The target is a bacterial DUF3630 family protein, possibly a single domain of it: MSGLKNILFSDKPGKPLEVDICAVPGWDGFDKLIQFLKNEYSVEIINCIDGPDARRWTLKAEGQEFELRHEDPYGNSLVAPTSASESIVRKIALDLEKRLAHLR

The starting nanobody, numbered sequentially like the target: QVQLQESGGGLVQAGGSLRLSCAASGSFSAFYTMGWYRQAPGKQRELVAAITSAGITNYANSVKGRFTISRDNAANTVYLQMNSLKPEDTAVYYCNVVVFSFLDDNADYWGQGTQVTVSS

Computed backbone of the complex, before any changes:
């Protein structure tokens, strides 16, 4: 069995929770993640910043703001900028892991 | 790979009710949206109602307050309760399933359609 993971948590003291969505890389993968979040979590898109190598979208669900980020060459990640948003980010990340495991 | 079995259409007088059902079988990916479209003679097919696996609904303005979409995830079945039917609701109603893919294009599946006829 490979040691590869679909989702990696970076939950370090003093830093925002960050979740790498390893199984859904790339610029087009970001768009698929947005479609998923809109369909399954009714996210509201608060702000969109797209650059040549990066994307940073601020989203709101269940009363909390969080981010979906893309950074070449690192891929796509969910970020909880405050402790208040950690629960929605963890909920989404665990849901994605379950769905991505079924696709493999 | 997904098969759809529709039922519940028919002839009804204006003001009446019908309940459509669509059962999906086969292999699915992690999530999918189910819904109903309709097409009247000489008109384009239009969305009636859709429901995601999380239960989020979307309705055409012309049916809001009269139609209710619901879903039984355990049975992979979608229902459309149609109340206060009007002659303009007369159409062939099609079940639709959109299977999401993170890495490829989504896949659409359509039922054969069931006739709903509302007489005045």
């Amino acid at each position: 069995m490979s040691g590869l993971k679909n989702i990696l948590f970076s939950d370090k003291p003093g830093k925002p929770l960050e979740v790498d969505i390893c199984a859904v890389p790339g610029w087009d993968g970001f768009d698929k993640l947005i479609q998923f979040l809109k369909n399954e979590y009714s996210v509201e898109i608060i702000n969109c910043i797209d650059g040549p190598d990066a994307r940073r979208w601020t989203l709101k669900a269940e009363g909390q703001e969080f981010e979906l980020r893309h950074e070449d060459p690192y891929g796509n990640s969910l970020v909880a900028p405050t402790s208040a948003s950690e629960s929605i980010v963890r909920k989404i990340a665990l849901d994605l892991e379950k769905r991505l495991a079924h696709l493999r | 790979q997904v098969q759809l079995q529709e039922s519940g259409g028919g002839l009804v007088q204006a003001g009446g009710s019908l309940r459509l059902s669509c059962a999906a079988s086969g292999s699915f990916s992690a999530f999918y949206t189910m819904g109903w479209y309709r097409q009247a003679p000489g008109k384009q097919r239009e969305l009636v109602a859709a429901i995601t696996s999380a239960g989020i609904t979307n309705y055409a303005n012309s049916v809001k307050g009269r139609f209710t979409i619901s879903r039984d995830n355990a049975a992979n079945t979608v229902y459309l309760q149609m109340n206060s039917l009007k002659p303009e609701d007369t159409a062939v109603y099609y079940c639709n399933v959109v299977v999401f893919s993170f890495l490829d294009d989504n896949a659409d599946y359509w039922g054969q359609g069931t006739q709903v006829t509302v007489s005045s």

All structures and effects here come from comparing computed models of the complex, and none is measured.

## Round 1: S29W/F102D

Here S29W/F102D is examined, and predicted binding is greatly diminished. In the template, which is the starting design, binder F102 in CDR3 lies against a hydrophobic patch formed by target V24, L33, F36, L96 and L100. Binder S29 in CDR1 only grazes target L103. The variant cannot be placed reliably, so its contacts are unknown. Exchanging a ring for a small charged group at that patch is the likelier cause, though the tryptophan may contribute.

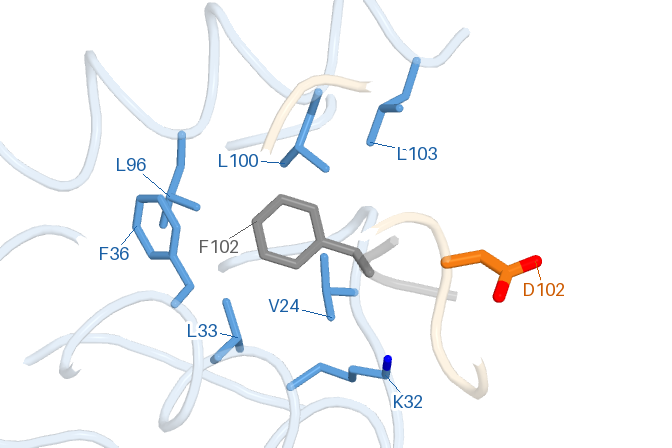
F102D laid onto the template's pose, with the old side chain gray, the new one orange, and target residues including V24, L33 and F36 blue. Each close-up shows one of several predicted models, with close polar atoms joined by dashes; some don't hold up in repeat predictions, and the text doesn't count them.

## Round 2: S29R/S53G/I56S/S101I

The S29R/S53G/I56S/S101I variant is expected to bind far less avidly than the template, and its position on the target is uncertain. In the template's CDR2, S53 hydrogen-bonds to target E40, while I56 rests against target E40 and S42. In CDR3, S101 bonds to target K32 through its backbone. Glycine removes a hydroxyl, position 56 shrinks, and both 29 and 101 gain bulk. Losing a partner for E40 could matter, but the four effects cannot be separated.

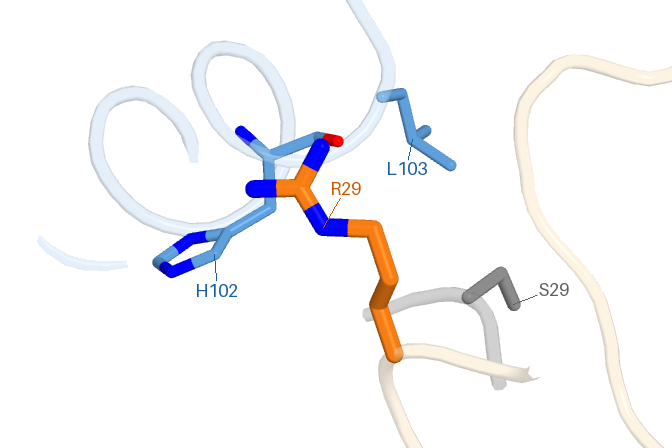
S29R overlaid on the template's pose, beside target H102 and L103.

## Round 3: A30S/I56L/F102Y/D105L

What A30S/I56L/F102Y/D105L does to predicted binding is reduce it sharply, leaving no dependable arrangement. Binder A30 has only marginal contact with target R99 and L103, as does binder D105 with target K32, and leucine at 56 keeps the chemistry of isoleucine. Tyrosine at 102 preserves the ring but would bring a hydroxyl into the hydrophobic patch. That is a plausible cost, although it is not isolated.

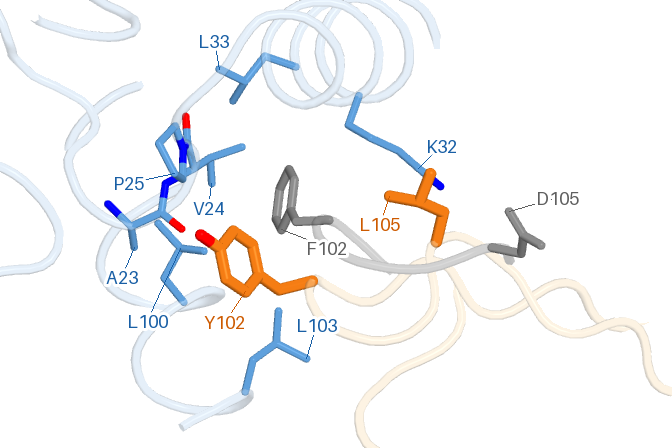
F102Y and D105L superimposed on the template's pose, with target residues including V24, K32, L33 and L100.

## Round 4: S29F/I56K/F102L/D104S

Binding is modelled for S29F/I56K/F102L/D104S, which hurts it, though less than the previous variants do. Again the new contacts cannot be trusted. Leucine keeps binder position 102 nonpolar but offers the patch less surface than phenylalanine. Binder D104 bonds to target K32 through its backbone, which serine could also do, but a negative charge near that lysine disappears. The added ring at 29 and positive charge at 56 may share the blame.

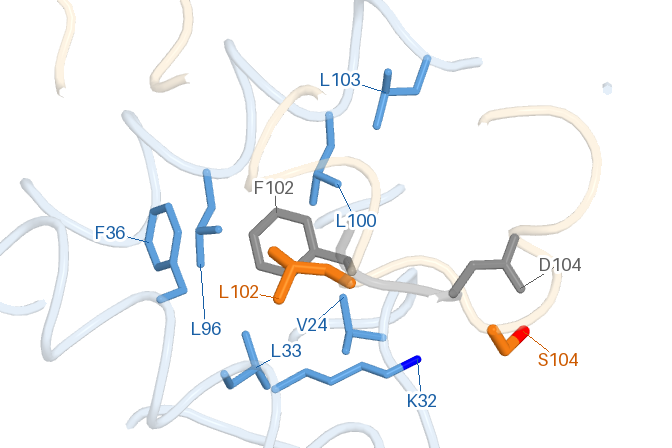
F102L and D104S with target residues including V24, K32, L33 and F36.

## Round 5: F100Y/L103Y

Introduced into this binder, F100Y/L103Y is a predicted improvement for binding. Both replacements are in CDR3. Binder L103 hardly reaches target A23, whereas Y103 hydrogen-bonds to the backbone of that loop residue and lies against target A23, V24 and L103. Binder F100 contacts target K32 and Q35, and Y100 keeps only Q35. The contacts suggest that the gain comes from position 103, where tyrosine offers both a broad ring and a polar tip, but neither replacement is tested alone. Both enter the template.

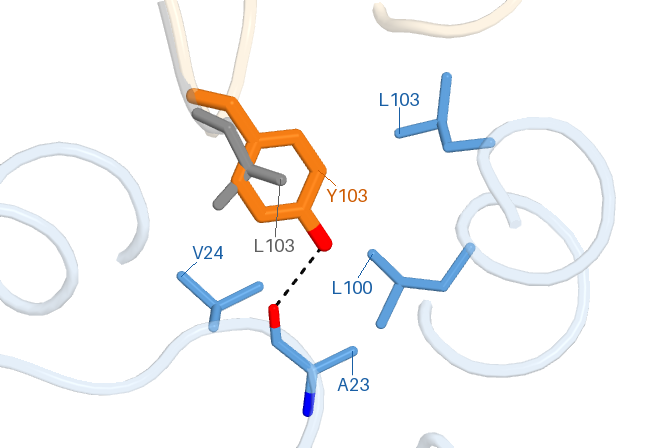
L103Y beside target A23, V24, L100 and L103.

## Round 6: S29R/F102N

When it comes to S29R/F102N, predicted binding gets much worse, and the model finds no convincing placement. In the current template, binder S29 sits against target L103, and binder F102 touches target K32 as well as the hydrophobic patch. Asparagine is neutral, so this loss needs no charge at 102, and a small polar group may simply cover the patch poorly. A long, charged arginine beside the target's leucine could also be unfavorable.

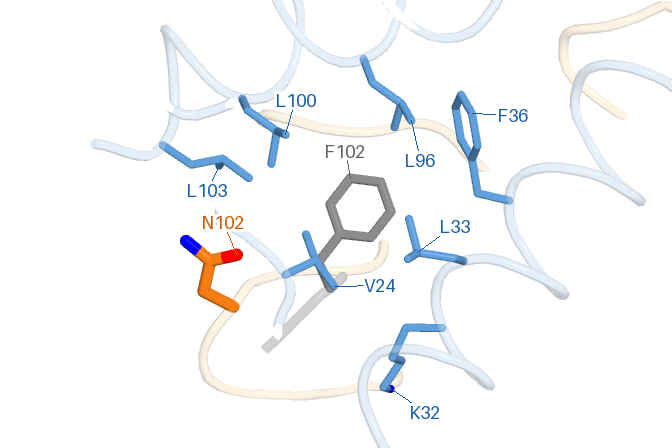
F102N laid onto the template's pose among target residues including V24, L33, F36 and L96.

## Round 7: S29F/F31Y

Here the CDR1 pair S29F/F31Y is examined. Binding is predicted to be strongly diminished, with no trustworthy geometry. Binder F31 lies along a target helix, touching Q35, F36, N39 and E40, and tyrosine would have to fit an extra hydroxyl there. Every variant with a larger residue at 29 has now lost, this one with F102 intact. That hints at limited room near target L103, although position 29 never changes alone.

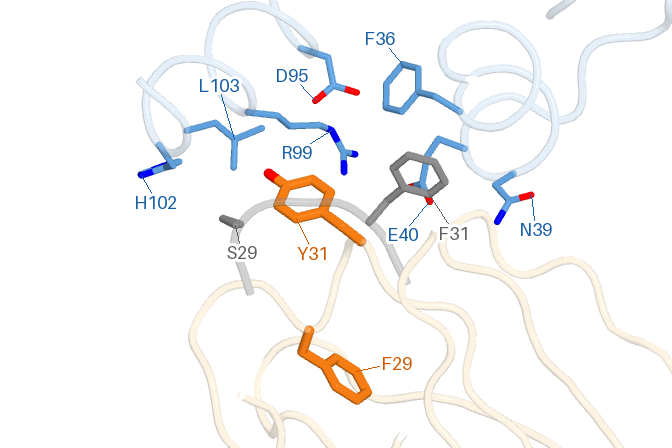
F31Y and S29F overlaid on the template's pose, with target residues including F36, N39, E40 and L103.

## Round 8: Y100H/Y103M

The Y100H/Y103M variant is predicted to bind much less avidly than the template. Histidine offers a smaller ring at binder position 100, beside target Q35. Methionine at 103 has neither the hydroxyl to bond with the backbone of target A23 nor a flat face for target V24 and L103. The modelled complex is too uncertain to confirm these losses, but they fit the earlier gain from the two tyrosines.

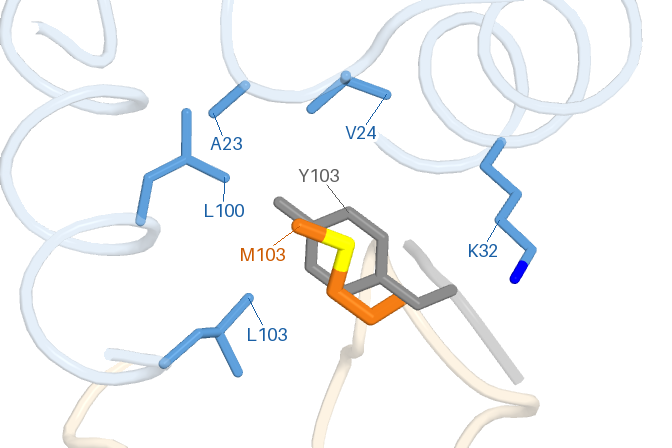
Y103M with target residues including A23, V24 and L103.

## Round 9: S53R/Y100S

Relative to the template, S53R/Y100S reduces predicted binding greatly, and no clear binding mode emerges. Arginine at binder position 53 could in principle pair with target E40, but it is far longer than the serine already bonded there, and the positive target R99 is nearby. Serine at 100 removes the ring that meets target Q35. Either crowding in CDR2 or lost surface in CDR3 could explain the result.

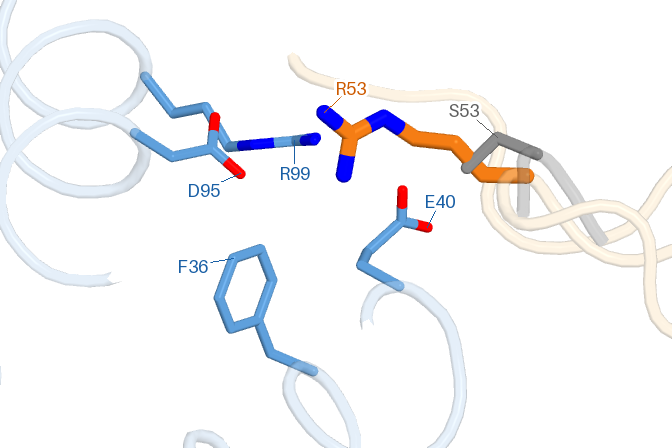
S53R superimposed on the template's pose, near target F36, E40, D95 and R99.

## Round 10: A30V/S53T/N58E/Y103F

Binding is computed for A30V/S53T/N58E/Y103F, which hurts it. Binder F103 still meets target V24 and L103 but, lacking the hydroxyl, loses the bond to the A23 backbone. Binder T53 only brushes target E40, where serine makes a hydrogen bond. Binder V30 gains contact with target L103, and position 58 has no lasting contact before or after. The two lost hydrogen bonds probably outweigh the added nonpolar contact.

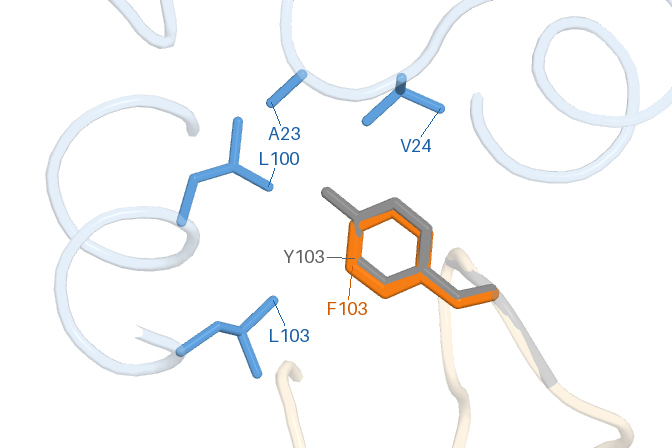
Y103F beside target A23, V24, L100 and L103.

## Round 11: F31P/I56M

In this binder, F31P/I56M is a large predicted setback, and the variant has no well-defined place on the target. Proline removes the ring that spans target Q35, F36, N39 and E40, and it also constrains the CDR1 backbone. Methionine is a milder replacement for binder I56, which in this template contacts only target S42. Position 31 is therefore the stronger suspect.

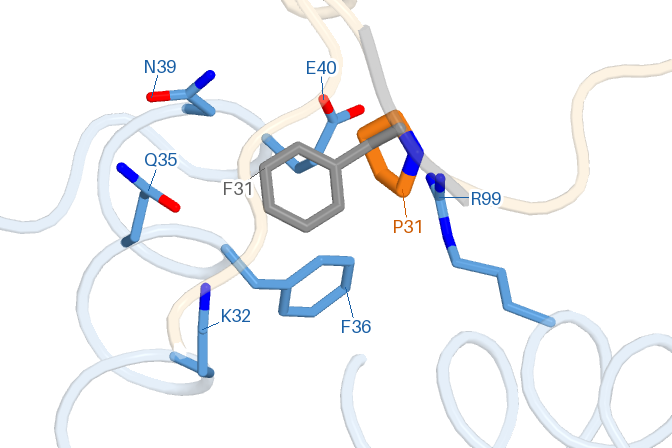
F31P laid onto the template's pose, facing target residues including Q35, F36, N39 and E40.

## Round 12: I56A/Y100N/F102E/N106S

With I56A/Y100N/F102E/N106S, predicted binding gets far worse, and the docking is unreliable. CDR3 gives up two rings, one against target Q35 and one in the hydrophobic patch, where glutamate would bury a charge. Alanine shortens the binder side chain next to target S42, while binder N106 has only slight contact with target K32 and Q35 to lose. The result agrees with the other variants that put a polar group in place of the ring at 102.

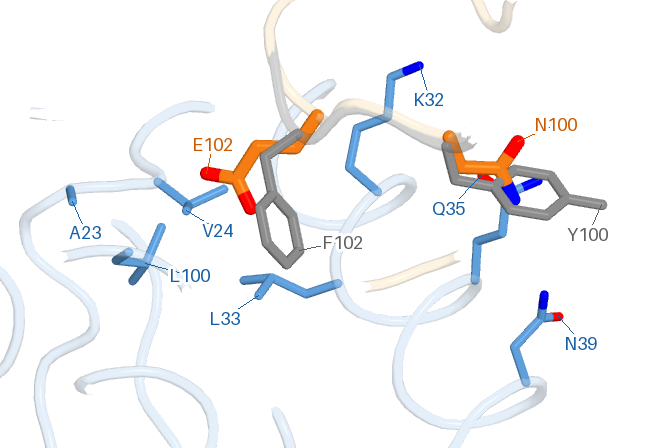
F102E and Y100N overlaid on the template's pose, with target residues including V24, L33, Q35 and L100.

## Round 13: T33Y/S101E

Here T33Y/S101E is examined, and computed binding is heavily diminished. Binder T33 in CDR1 hydrogen-bonds to target N39, and a much longer tyrosine is unlikely to hold its hydroxyl in the same spot. Binder S101 engages target K32 through its backbone, so glutamate need not break that bond and might even attract the lysine. Without a credible structure for the variant, crowding at 33 remains only a guess.

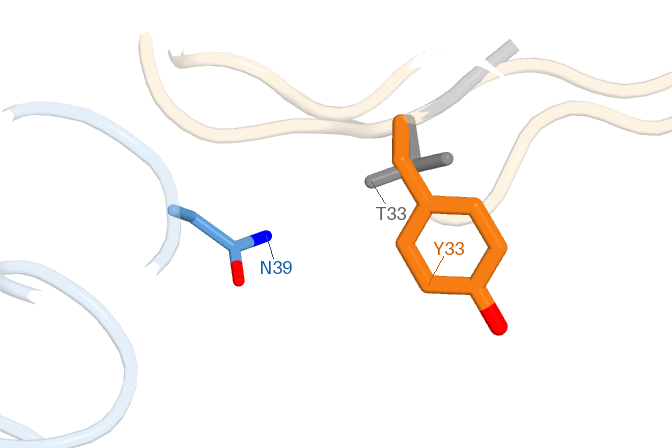
T33Y superimposed on the template's pose, next to target N39.

## Round 14: F31W/I56N

The F31W/I56N variant is predicted to bind more avidly than the template. Binder W31 keeps an aromatic face against target Q35, F36 and E40, though it gives up N39. Where binder I56 merely leans on target S42, N56 hydrogen-bonds to the backbone of target N39 and E40. An amide seems well suited to the exposed backbone near the end of this helix.

Elsewhere, binder S53 gains a bond to target R99, the backbone of binder A54 bonds to target E40, and binder F102 reaches target L103. The credit cannot be divided between the two replacements, and both are carried forward.

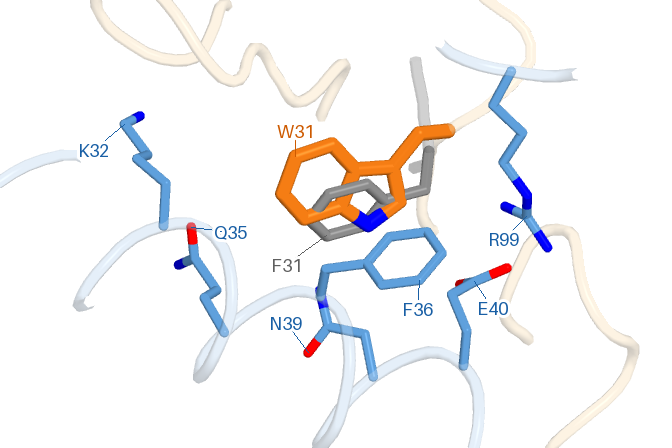
F31W with target residues including Q35, F36, N39 and E40.

## Round 15: A30S/A54G/S101Y/F102W

What A30S/A54G/S101Y/F102W does to predicted binding is improve it. Binder W102 covers target V24, K32, L33, F36, L96 and L100 as phenylalanine does, but drops target L103. Its larger, mostly nonpolar ring may fill the patch better. Binder Y101 keeps the backbone bond to target K32 and adds contact with target R104. Binder S30 and G54 retain their backbone bonds to target R99 and E40, respectively, although glycine loses alanine's close contact with E40.

Binder W31 trades target E40 for contact with K32 and a hydrogen bond to N39. Binder T33 also bonds to N39, while binder N56 loses its bond to the E40 backbone. No single replacement can claim the gain, and all four join the template.

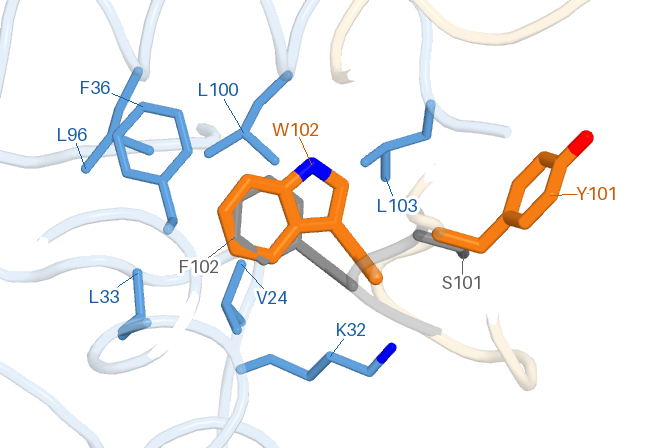
F102W and S101Y with target residues including V24, K32, L33, F36 and L100.

## Round 16: G54P/Y100P/Y101F/Y103H

Binding is modelled for G54P/Y100P/Y101F/Y103H, which hurts it severely and leaves the complex unresolved. Proline restricts the backbone and has no amide hydrogen, a likely problem at binder position 54, whose backbone bonds to target E40. A second proline removes the ring lying against target Q35 and N39. Histidine at 103 may be too short to reach the target A23 backbone. Phenylalanine at 101 looks the mildest of the four.

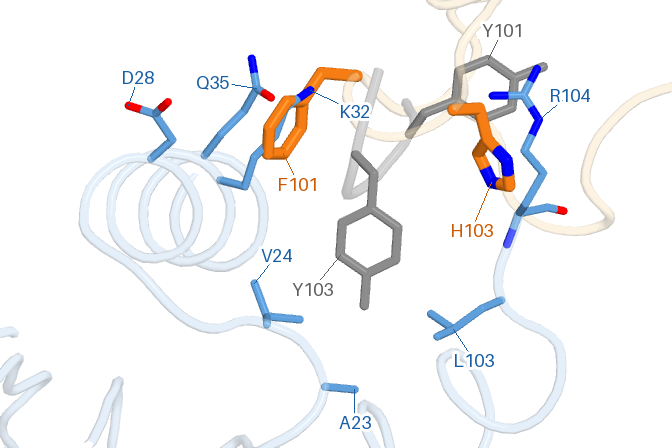
Y101F and Y103H laid onto the template's pose, with target residues including A23, K32, L103 and R104.

## Round 17: T52S

Introduced alone into CDR2, T52S is a predicted improvement for binding. Binder T52 touches target N39 and hydrogen-bonds to target E40. Serine keeps that bond and settles against E40 instead of N39, while binder T33 goes from hydrogen-bonding with N39 to simple contact. Removing a methyl group may let the loop sit more comfortably around the glutamate, though the contacts do not clearly explain the gain. S52 enters the template.

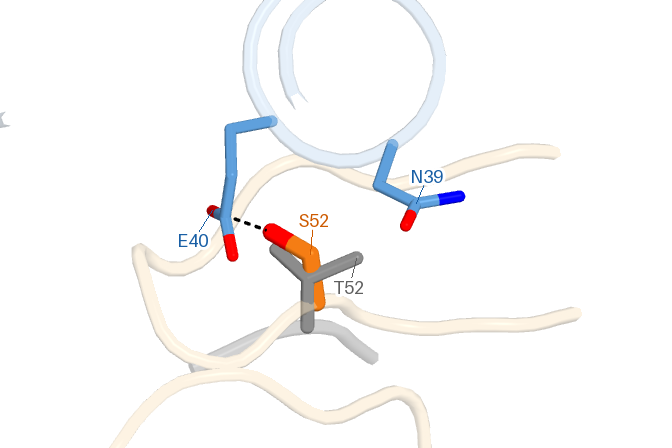
T52S beside target N39 and E40.

## Round 18: N56R/Y103L

When it comes to N56R/Y103L, predicted binding gets much worse. Binder N56 bonds to target S42 and the N39 backbone and contacts target E40 and Y41, whereas R56 engages only S42. Binder L103 scarcely reaches target A23, losing tyrosine's hydrogen bond and its contact with target L103. Binder W31 also loses its contact with target K32 and its bond to N39, and binder T33 leaves N39. Weakening both edges of the interface appears to loosen the middle too.

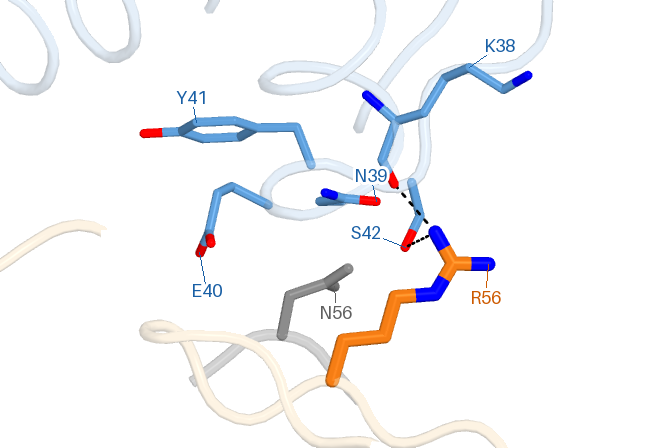
N56R with target K38, N39, E40, Y41 and S42.

## The final design

The best design is the template from round 17, carrying A30S/F31W/T52S/A54G/I56N/F100Y/S101Y/F102W/L103Y. Its interface is modelled with confidence, and it is predicted to bind far better than the starting nanobody.

Final sequence: QVQLQESGGGLVQAGGSLRLSCAASGSFSSWYTMGWYRQAPGKQRELVAAISSGGNTNYANSVKGRFTISRDNAANTVYLQMNSLKPEDTAVYYCNVVVYYWYDDNADYWGQGTQVTVSS

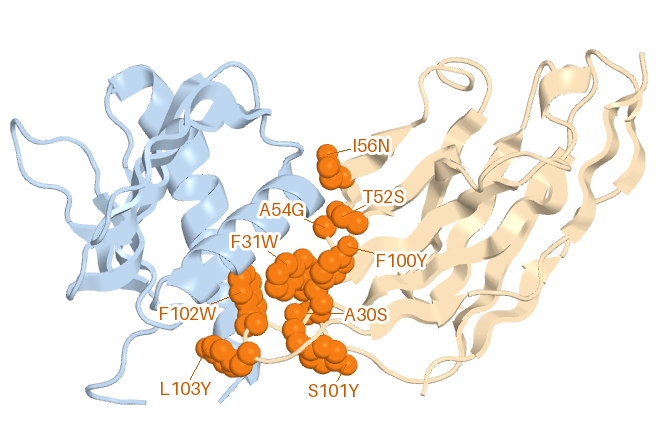
The whole final complex, with the target pale blue, the binder pale orange and the side chains that differ from the start as orange spheres.

## What the target wants

The predictions favor a large, mostly nonpolar aromatic at binder position 102, tryptophan or phenylalanine, against target V24, L33, F36, L96, L100 and L103. They favor tyrosine at binder 103 to reach the backbone of target A23, tyrosine at 100 against target Q35 and N39, and tryptophan at 31 along target K32, Q35, F36 and N39. Target K32 also takes hydrogen bonds from binder N106 and the backbones of binder Y101 and D104.

Around target E40, the preference is for small residues that make hydrogen bonds: binder S52, S53 and, through its backbone, G54. Binder S53 and the backbone of S30 also engage target R99, and asparagine at binder 56 links target S42 and the N39 backbone.

The models argue against charged, small or hydroxyl-bearing side chains at binder 102, losing the tyrosines at 100 and 103, bulk at 29, 33 and 53, arginine at 56, and proline at 31, 54 or 100. Only T52S is tested alone, so the other preferences are inferred from replacements made together.